The binder covers a patch of the ribosomal protein eL18 from Picrophilus torridus where short strands present tyrosine, leucine and threonine side chains. Around them lie loops carrying serines and basic residues, and a helix bearing glutamate and lysines.

Target sequence: MSVKVEKKTDSYLKDTIQKLLERSRESGSVFWRDIAIRLSSSRKNYATVNLGKLQRIASDDDIIVIPGYLLSSGVFNKKIKVSAFKISEKALKKLNDAGSEFVNLVDLASENPKGTNIKIIR

The starting design is a helical minibinder of 83 residues: NKEEEQKKIDKTGDEIWEIMKKFDNSEEDENDPEMQRRISKMEALGDEAFSAKATLKEAKKIYKELKKLYKENKEYQKRKKNQ

A model of the two together, with the target as the first chain:
């Protein structure tokens, strides 16, 4: 199945999809191709996740990919690595204050090309 | 005209994200049931907007609901601060 990147108007989205597909081809892994497909389908597979949800379901040291948007509401004190398509400024601050790390999708794909031990949260 | 409609849906999605970010910058008080109700409503609208079939009608309806929620929350927080 080919990804229809040309129909997105957001230049950041187009760049992200293209680079994830490049990473997937280079590694032979389907994980990042799956993420690229979720992002390319008109928001149908996008998630909206607040930090309170991550607090409830994540364990310390988890690596988490959110195919969509990360927001700040709720108590958060876990120590995780999390990636999303977009994150609010307040969510980024809360994440860092808890000792967690945010990594954009393309950078995470570069450092973990196979997607090993990554948990997808919707 | 499908491409033109898709562009309008994508633009509405961008507007939805922008209003959700504005809401997300609001003060949060875990002991205030009205703030918690509005946060939960915003979460539900976001889930609907980004997990639903992306018709232009649905996206515009959700955007209107989010704008109303944001304005109500902003007014509520203003009144709370002035007490």

All structures here are computed, and every effect on binding is a prediction that no experiment has tested. Each trial makes substitutions in the incumbent, meaning the best binder so far.

Trial 1 combines W17S, G46Y and D47Y. Trp17, in the binder's first helix, rests against the target's Tyr69, Leu71, Lys86 and Ile87, while Gly46 and Asp47, in its second, graze target Thr48. This variant is predicted to bind worse than the incumbent. It docks differently, with the new Tyr47 taking over much of the tryptophan's site, which suggests that this patch attracts an aromatic ring.

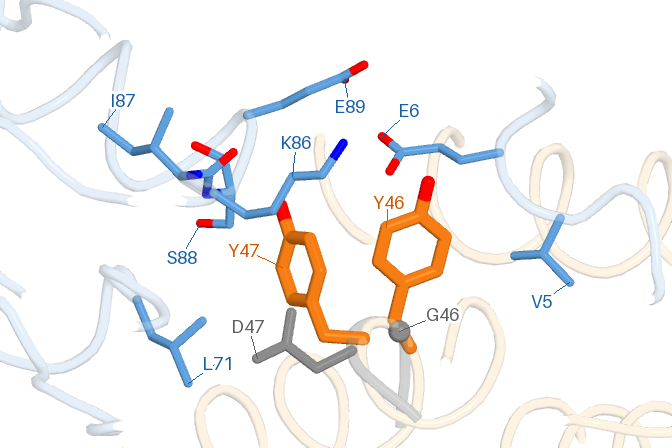
D47Y and G46Y near target Val5, Glu6, Leu71 and Lys86, with the old binder overlaid on the new pose (old side chains gray, new ones orange, target residues blue). Dashes in these pictures mark polar contacts in a single prediction; some don't hold up in repeat predictions, and the text doesn't count them.

Trial 2 makes E43L, D47T and F50N in the second helix. Binder Glu43 hydrogen-bonds to target Asn50, Asp47 grazes target Thr48, and Phe50 lies against target Arg43, Tyr46 and Tyr69. The modeled complex suggests about the same binding, so the incumbent stays. In a shifted pose, the new asparagine hydrogen-bonds to the backbone of target Tyr46, and gains near target Ser88 may offset losses elsewhere.

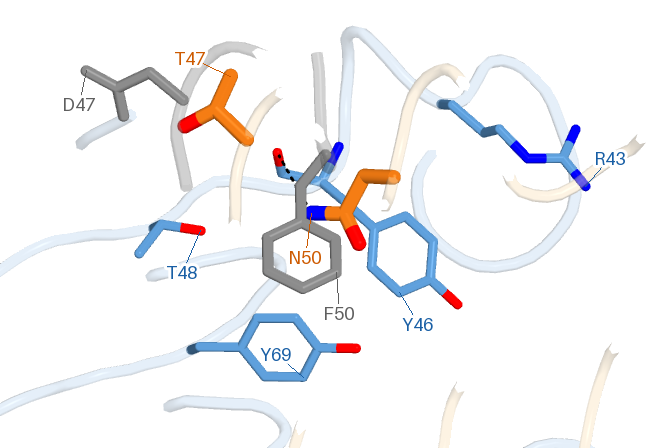
F50N and D47T beside target Arg43, Tyr46, Thr48 and Tyr69.

Trial 3 introduces N25D, E43M and K53P. Binder Asn25 brushes target Lys90, Glu43 bonds to target Asn50, and loop residue Lys53 has no steady partner. The variant performs better in the prediction and becomes the incumbent. Met43 spreads across target Thr48, Val49, Asn50 and Leu71, whereas the other new residues make only glancing contact. A flexible nonpolar chain plausibly suits these strands, although its contribution is not isolated.

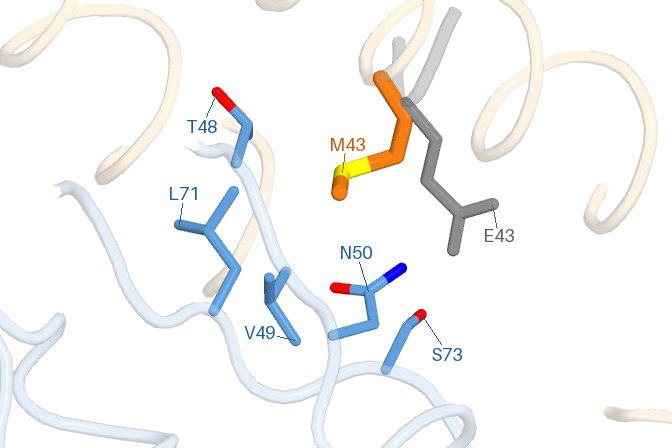
E43M with target Thr48, Val49, Asn50 and Leu71.

Trial 4 tests W17H, E30M and A52D. Binder Trp17 covers the patch around target Tyr69, while loop residues Glu30 and Ala52 skim target Val75 and Arg43, respectively. These substitutions produce far looser predicted binding. No reliable pose emerges, so we can only suspect that the smaller, more polar histidine cannot replace tryptophan's broad ring.

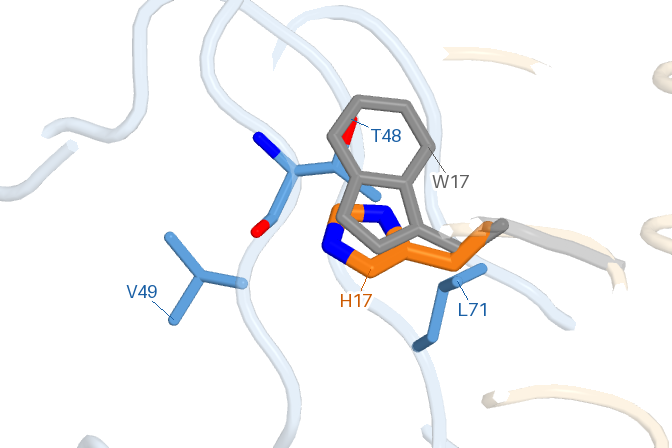
W17H near target Thr48, Val49 and Leu71, with the old binder overlaid on the new pose.

Trial 5 brings E27V, S51G and A52G. Binder Glu27, in a loop, has no steady contact, and Ser51 and Ala52 lightly touch the target's Arg43 loop. The set seems to enhance modeled affinity and is carried forward. The Val27 backbone now bonds to target Lys90, as binder Ser26 did before, and binder Asp25 bonds to the backbone of target Glu89. The glycines contribute little contact but may let the end of the second helix relax.

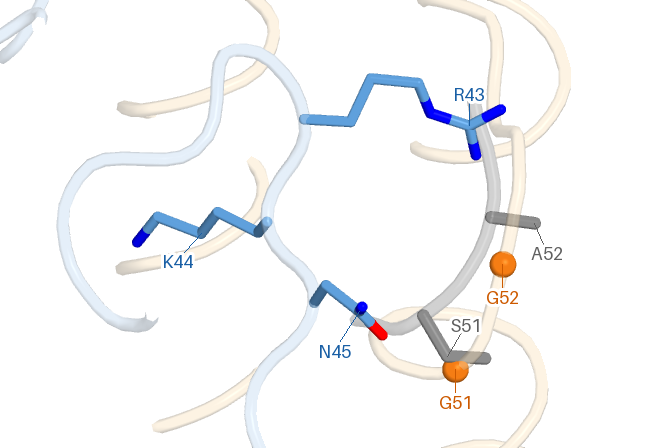
S51G and A52G beside target Arg43, Lys44 and Asn45.

Trial 6 makes D10Y, I39Q and A54D. Binder Asp10 forms a salt bridge with target Lys8, Ile39 leans on target Ser73, and Ala54 has no regular partner. Here the variant is expected to bind worse. Tyr10 finds the backbone of target Ser41 and Ser42, but the salt bridge disappears, Gln39 hardly reaches the target, and binder Met42 leaves target Leu71. The new bonds apparently fail to repay those losses.

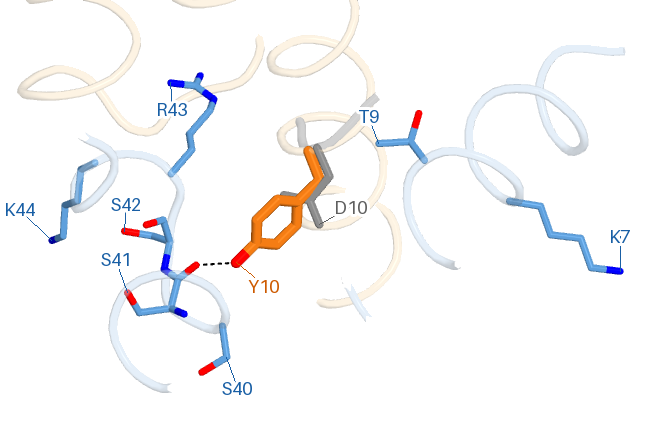
D10Y with target Ser41, Ser42 and Arg43.

Trial 7 installs G13K, E15K and D47K. Gly13 and Glu15, in the binder's first helix, lack steady contacts, and Asp47 grazes target Thr48. The model suggests tighter binding, and this becomes the incumbent. Contacts do not explain it: Lys13 only brushes target Arg43 and Lys44, Lys47 remains marginal, and Lys15 has no partner. Replacing glycine may steady the helix.

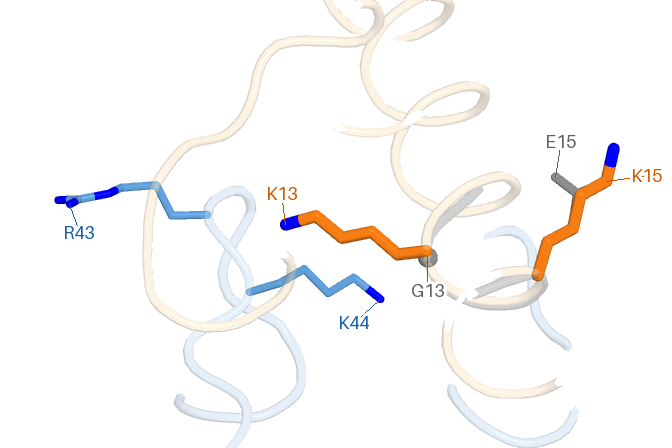
G13K and E15K with target Arg43 and Lys44.

Trial 8 combines K13T, D24N and K47L. Both binder lysines are peripheral, while Asp24, in the first helix, nestles against target Leu71 and hydrogen-bonds to target Ser72 and Ser88. In the prediction, the variant performs far worse than the incumbent and cannot be placed with confidence. Asparagine exchanges an acceptor oxygen for a donor group and removes the charge, which could disrupt the serine bonds, though the other substitutions may share the blame.

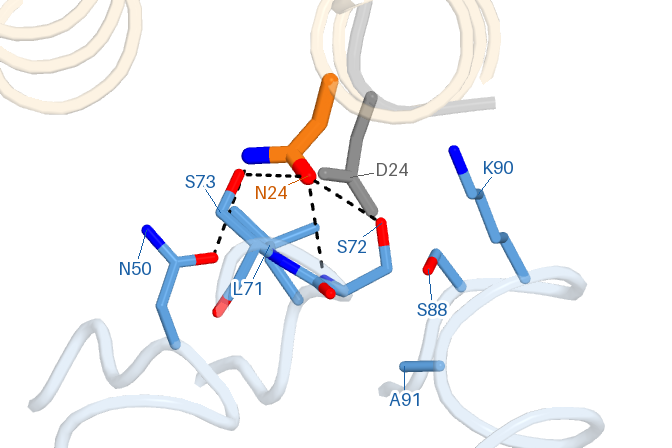
D24N among target Leu71, Ser72, Ser88 and Lys90.

Trial 9 applies D10N, K13G and K47D. Binder Asp10 has no steady contact in this incumbent, and the lysines touch the target only lightly. The computed result is far looser binding. The pose shifts, Asn10 settles against target Lys8, Thr9 and Asp10, and binder Trp17 loses target Tyr69. Since two substitutions from trial 7 are reversed, peripheral positions may influence how the central residues sit.

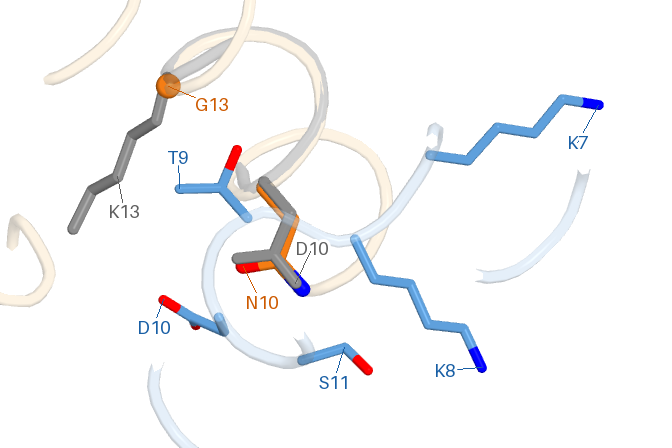
D10N and K13G near target Lys8, Thr9 and Asp10, with the old binder overlaid on the new pose.

Trial 10 tests K21N, M42W and F50G. Binder Lys21 pairs with target Glu89, Met42 contacts target Leu71, and Phe50 meets target Tyr46 and Tyr69. Together they seem to diminish predicted affinity greatly. In the shifted pose, Asn21 still bonds to target Glu89, but Trp42 finds no steady partner and Gly50 offers only a backbone bond to target Tyr46. Lost nonpolar packing is a likely cost.

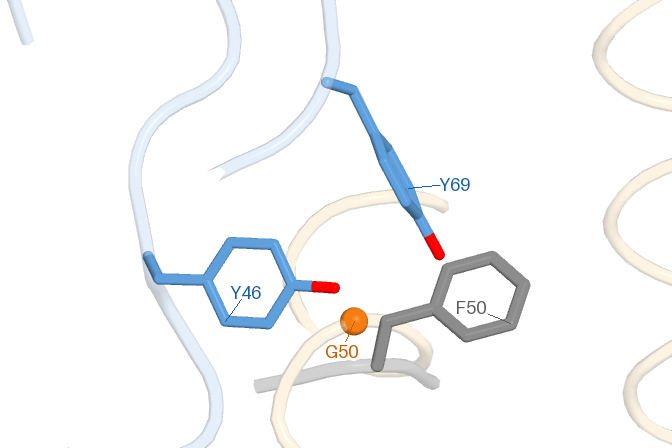
F50G beside target Tyr46 and Tyr69, with the old binder overlaid on the new pose.

Trial 11 makes D24V, E30D and M43Y. Binder Asp24 holds the two target serines, Glu30 now bonds to the target's Gly74 backbone and Lys94, and Met43 covers target Thr48, Asn50 and Leu71. This variant is predicted to bind far worse, with no trustworthy pose. Valine's side chain cannot hydrogen-bond, aspartate has less reach than glutamate, and tyrosine is bulkier than methionine, so any of them could be responsible.

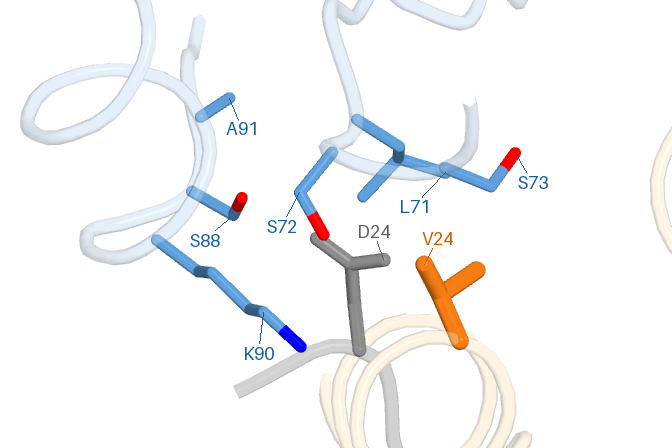
D24V among target Leu71, Ser72 and Ser88.

Trial 12 introduces D10N, A54I and N73M, in the first helix, a loop and the third helix. None of the old residues touches the target steadily. The modeled complex suggests essentially unchanged binding, and the incumbent stays. Binder Asn10 hydrogen-bonds to target Asp10, while the other two remain unengaged. Tolerance of D10N here points toward K13G, K47D or both as the trouble in trial 9.

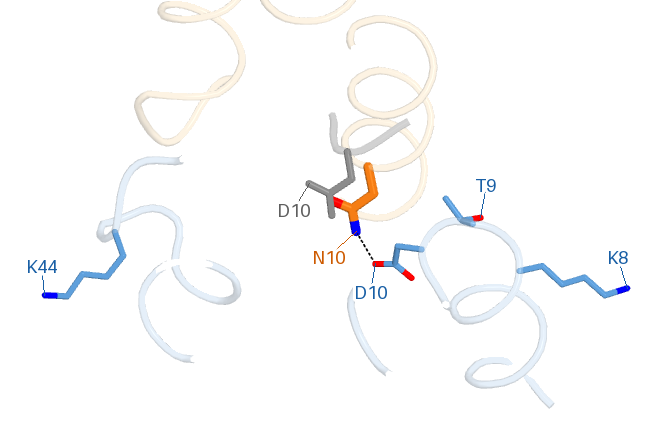
D10N with target Lys8, Thr9, Asp10 and Lys44.

Trial 13 brings D10M, W17F and F50W. Binder Asp10 is unpartnered, while Trp17 and Phe50 share target Tyr69 and also reach target Leu71 and Tyr46, respectively. The variant performs far worse in the model. The binder shifts: Met10 meets target Ser11, Phe17 lacks the contacts with target Leu71 and Ile87, and Trp50 extends to target Leu39 and Phe85. Ring size probably matters, since keeping both positions aromatic does not preserve the fit.

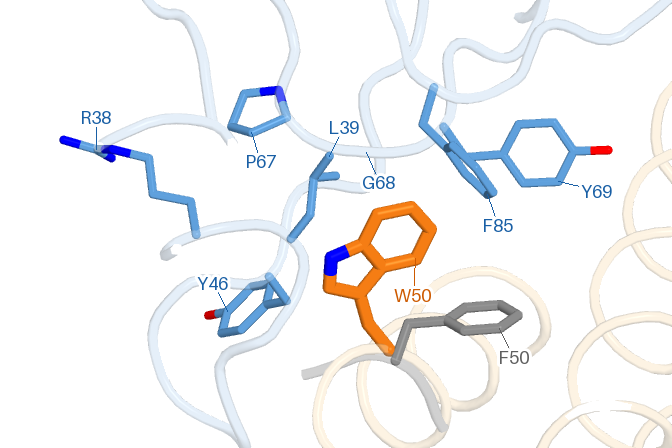
F50W near target Leu39, Tyr46, Pro67 and Phe85, with the old binder overlaid on the new pose.

Trial 14 combines T12I, K47Q and P53K. Binder Thr12 has no steady contact, Lys47 skims target Thr48, and Pro53 rests on target Arg43. These produce roughly equivalent predicted binding and are not kept. Ile12 and Gln47 behave like their predecessors, and Lys53 puts a positive charge near target Arg43, a repulsion that flexible side chains may soften. Position 47 apparently does not require a positive charge.

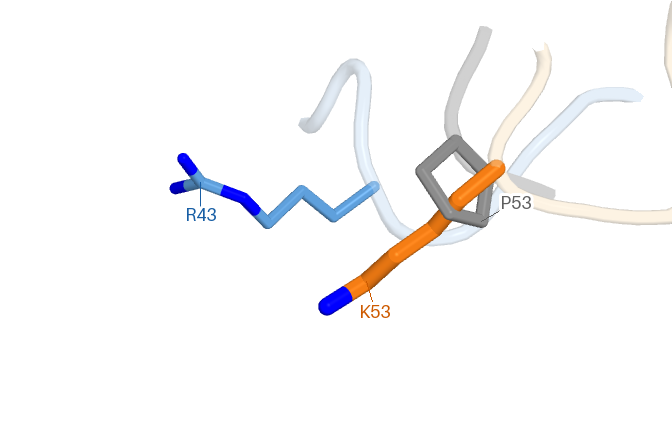
P53K beside target Arg43.

Trial 15 makes D14R, W17L and P53Q. Binder Asp14 lies near the like-charged target Asp10, Trp17 occupies its usual patch, and Pro53 touches target Arg43. The set seems to diminish computed affinity. Arg14 gains a salt bridge to target Asp10 and Gln53 meets target Lys44, but the pose shifts. Leu17 contacts target Tyr46 and Tyr69, and both binder Met42 and Met43 lose target Leu71. Better charge pairing probably cannot make up for that lost packing.

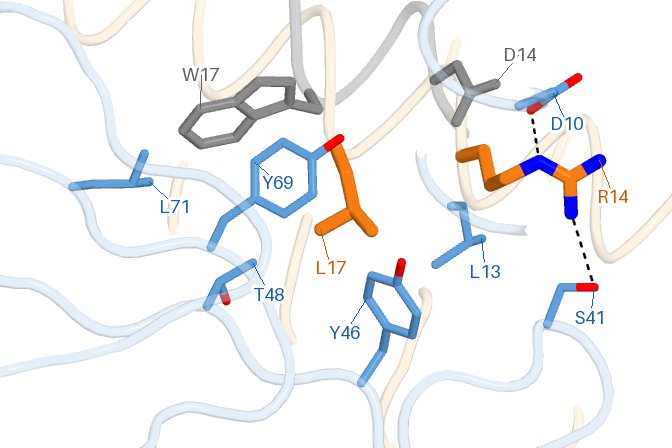
W17L and D14R near target Asp10, Tyr46, Tyr69 and Leu71, with the old binder overlaid on the new pose.

The best design is the trial 7 variant, predicted to bind far better than the start. It carries G13K, E15K, N25D, E27V, E43M, D47K, S51G, A52G and K53P.

Final sequence: NKEEEQKKIDKTKDKIWEIMKKFDDSVEDENDPEMQRRISKMMALGKEAFGGPATLKEAKKIYKELKKLYKENKEYQKRKKNQ

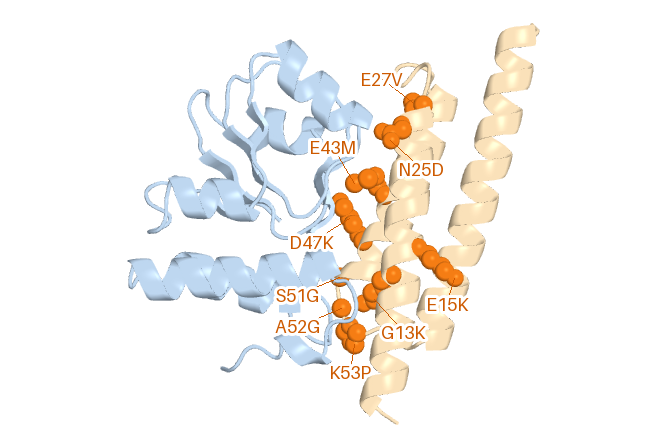
The final complex, with the target pale blue, the binder pale orange, and side chains that differ from the start as orange spheres.

The predictions favor a binder that covers the target's strands with fitted nonpolar side chains: tryptophan at 17 across target Tyr69, Leu71, Lys86 and Ile87, and methionines at 42 and 43 over target Leu71. Phenylalanine at 50 suits target Tyr46 and Tyr69, although asparagine is tolerated in one combination. At the polar rim, they favor aspartate at 24 for target Ser72 and Ser88, with binder Lys21 and Glu30 opposite target Glu89 and Lys94.

Because the substitutions come in groups, these preferences remain inferences. The models argue against shrinking residue 17, replacing the carboxylate at 24, putting bulky rings at 42 or 43, and restoring glycine at 13 together with aspartate at 47. New contacts at the edge are seldom expected to pay if they draw the binder off target Tyr69 and Leu71.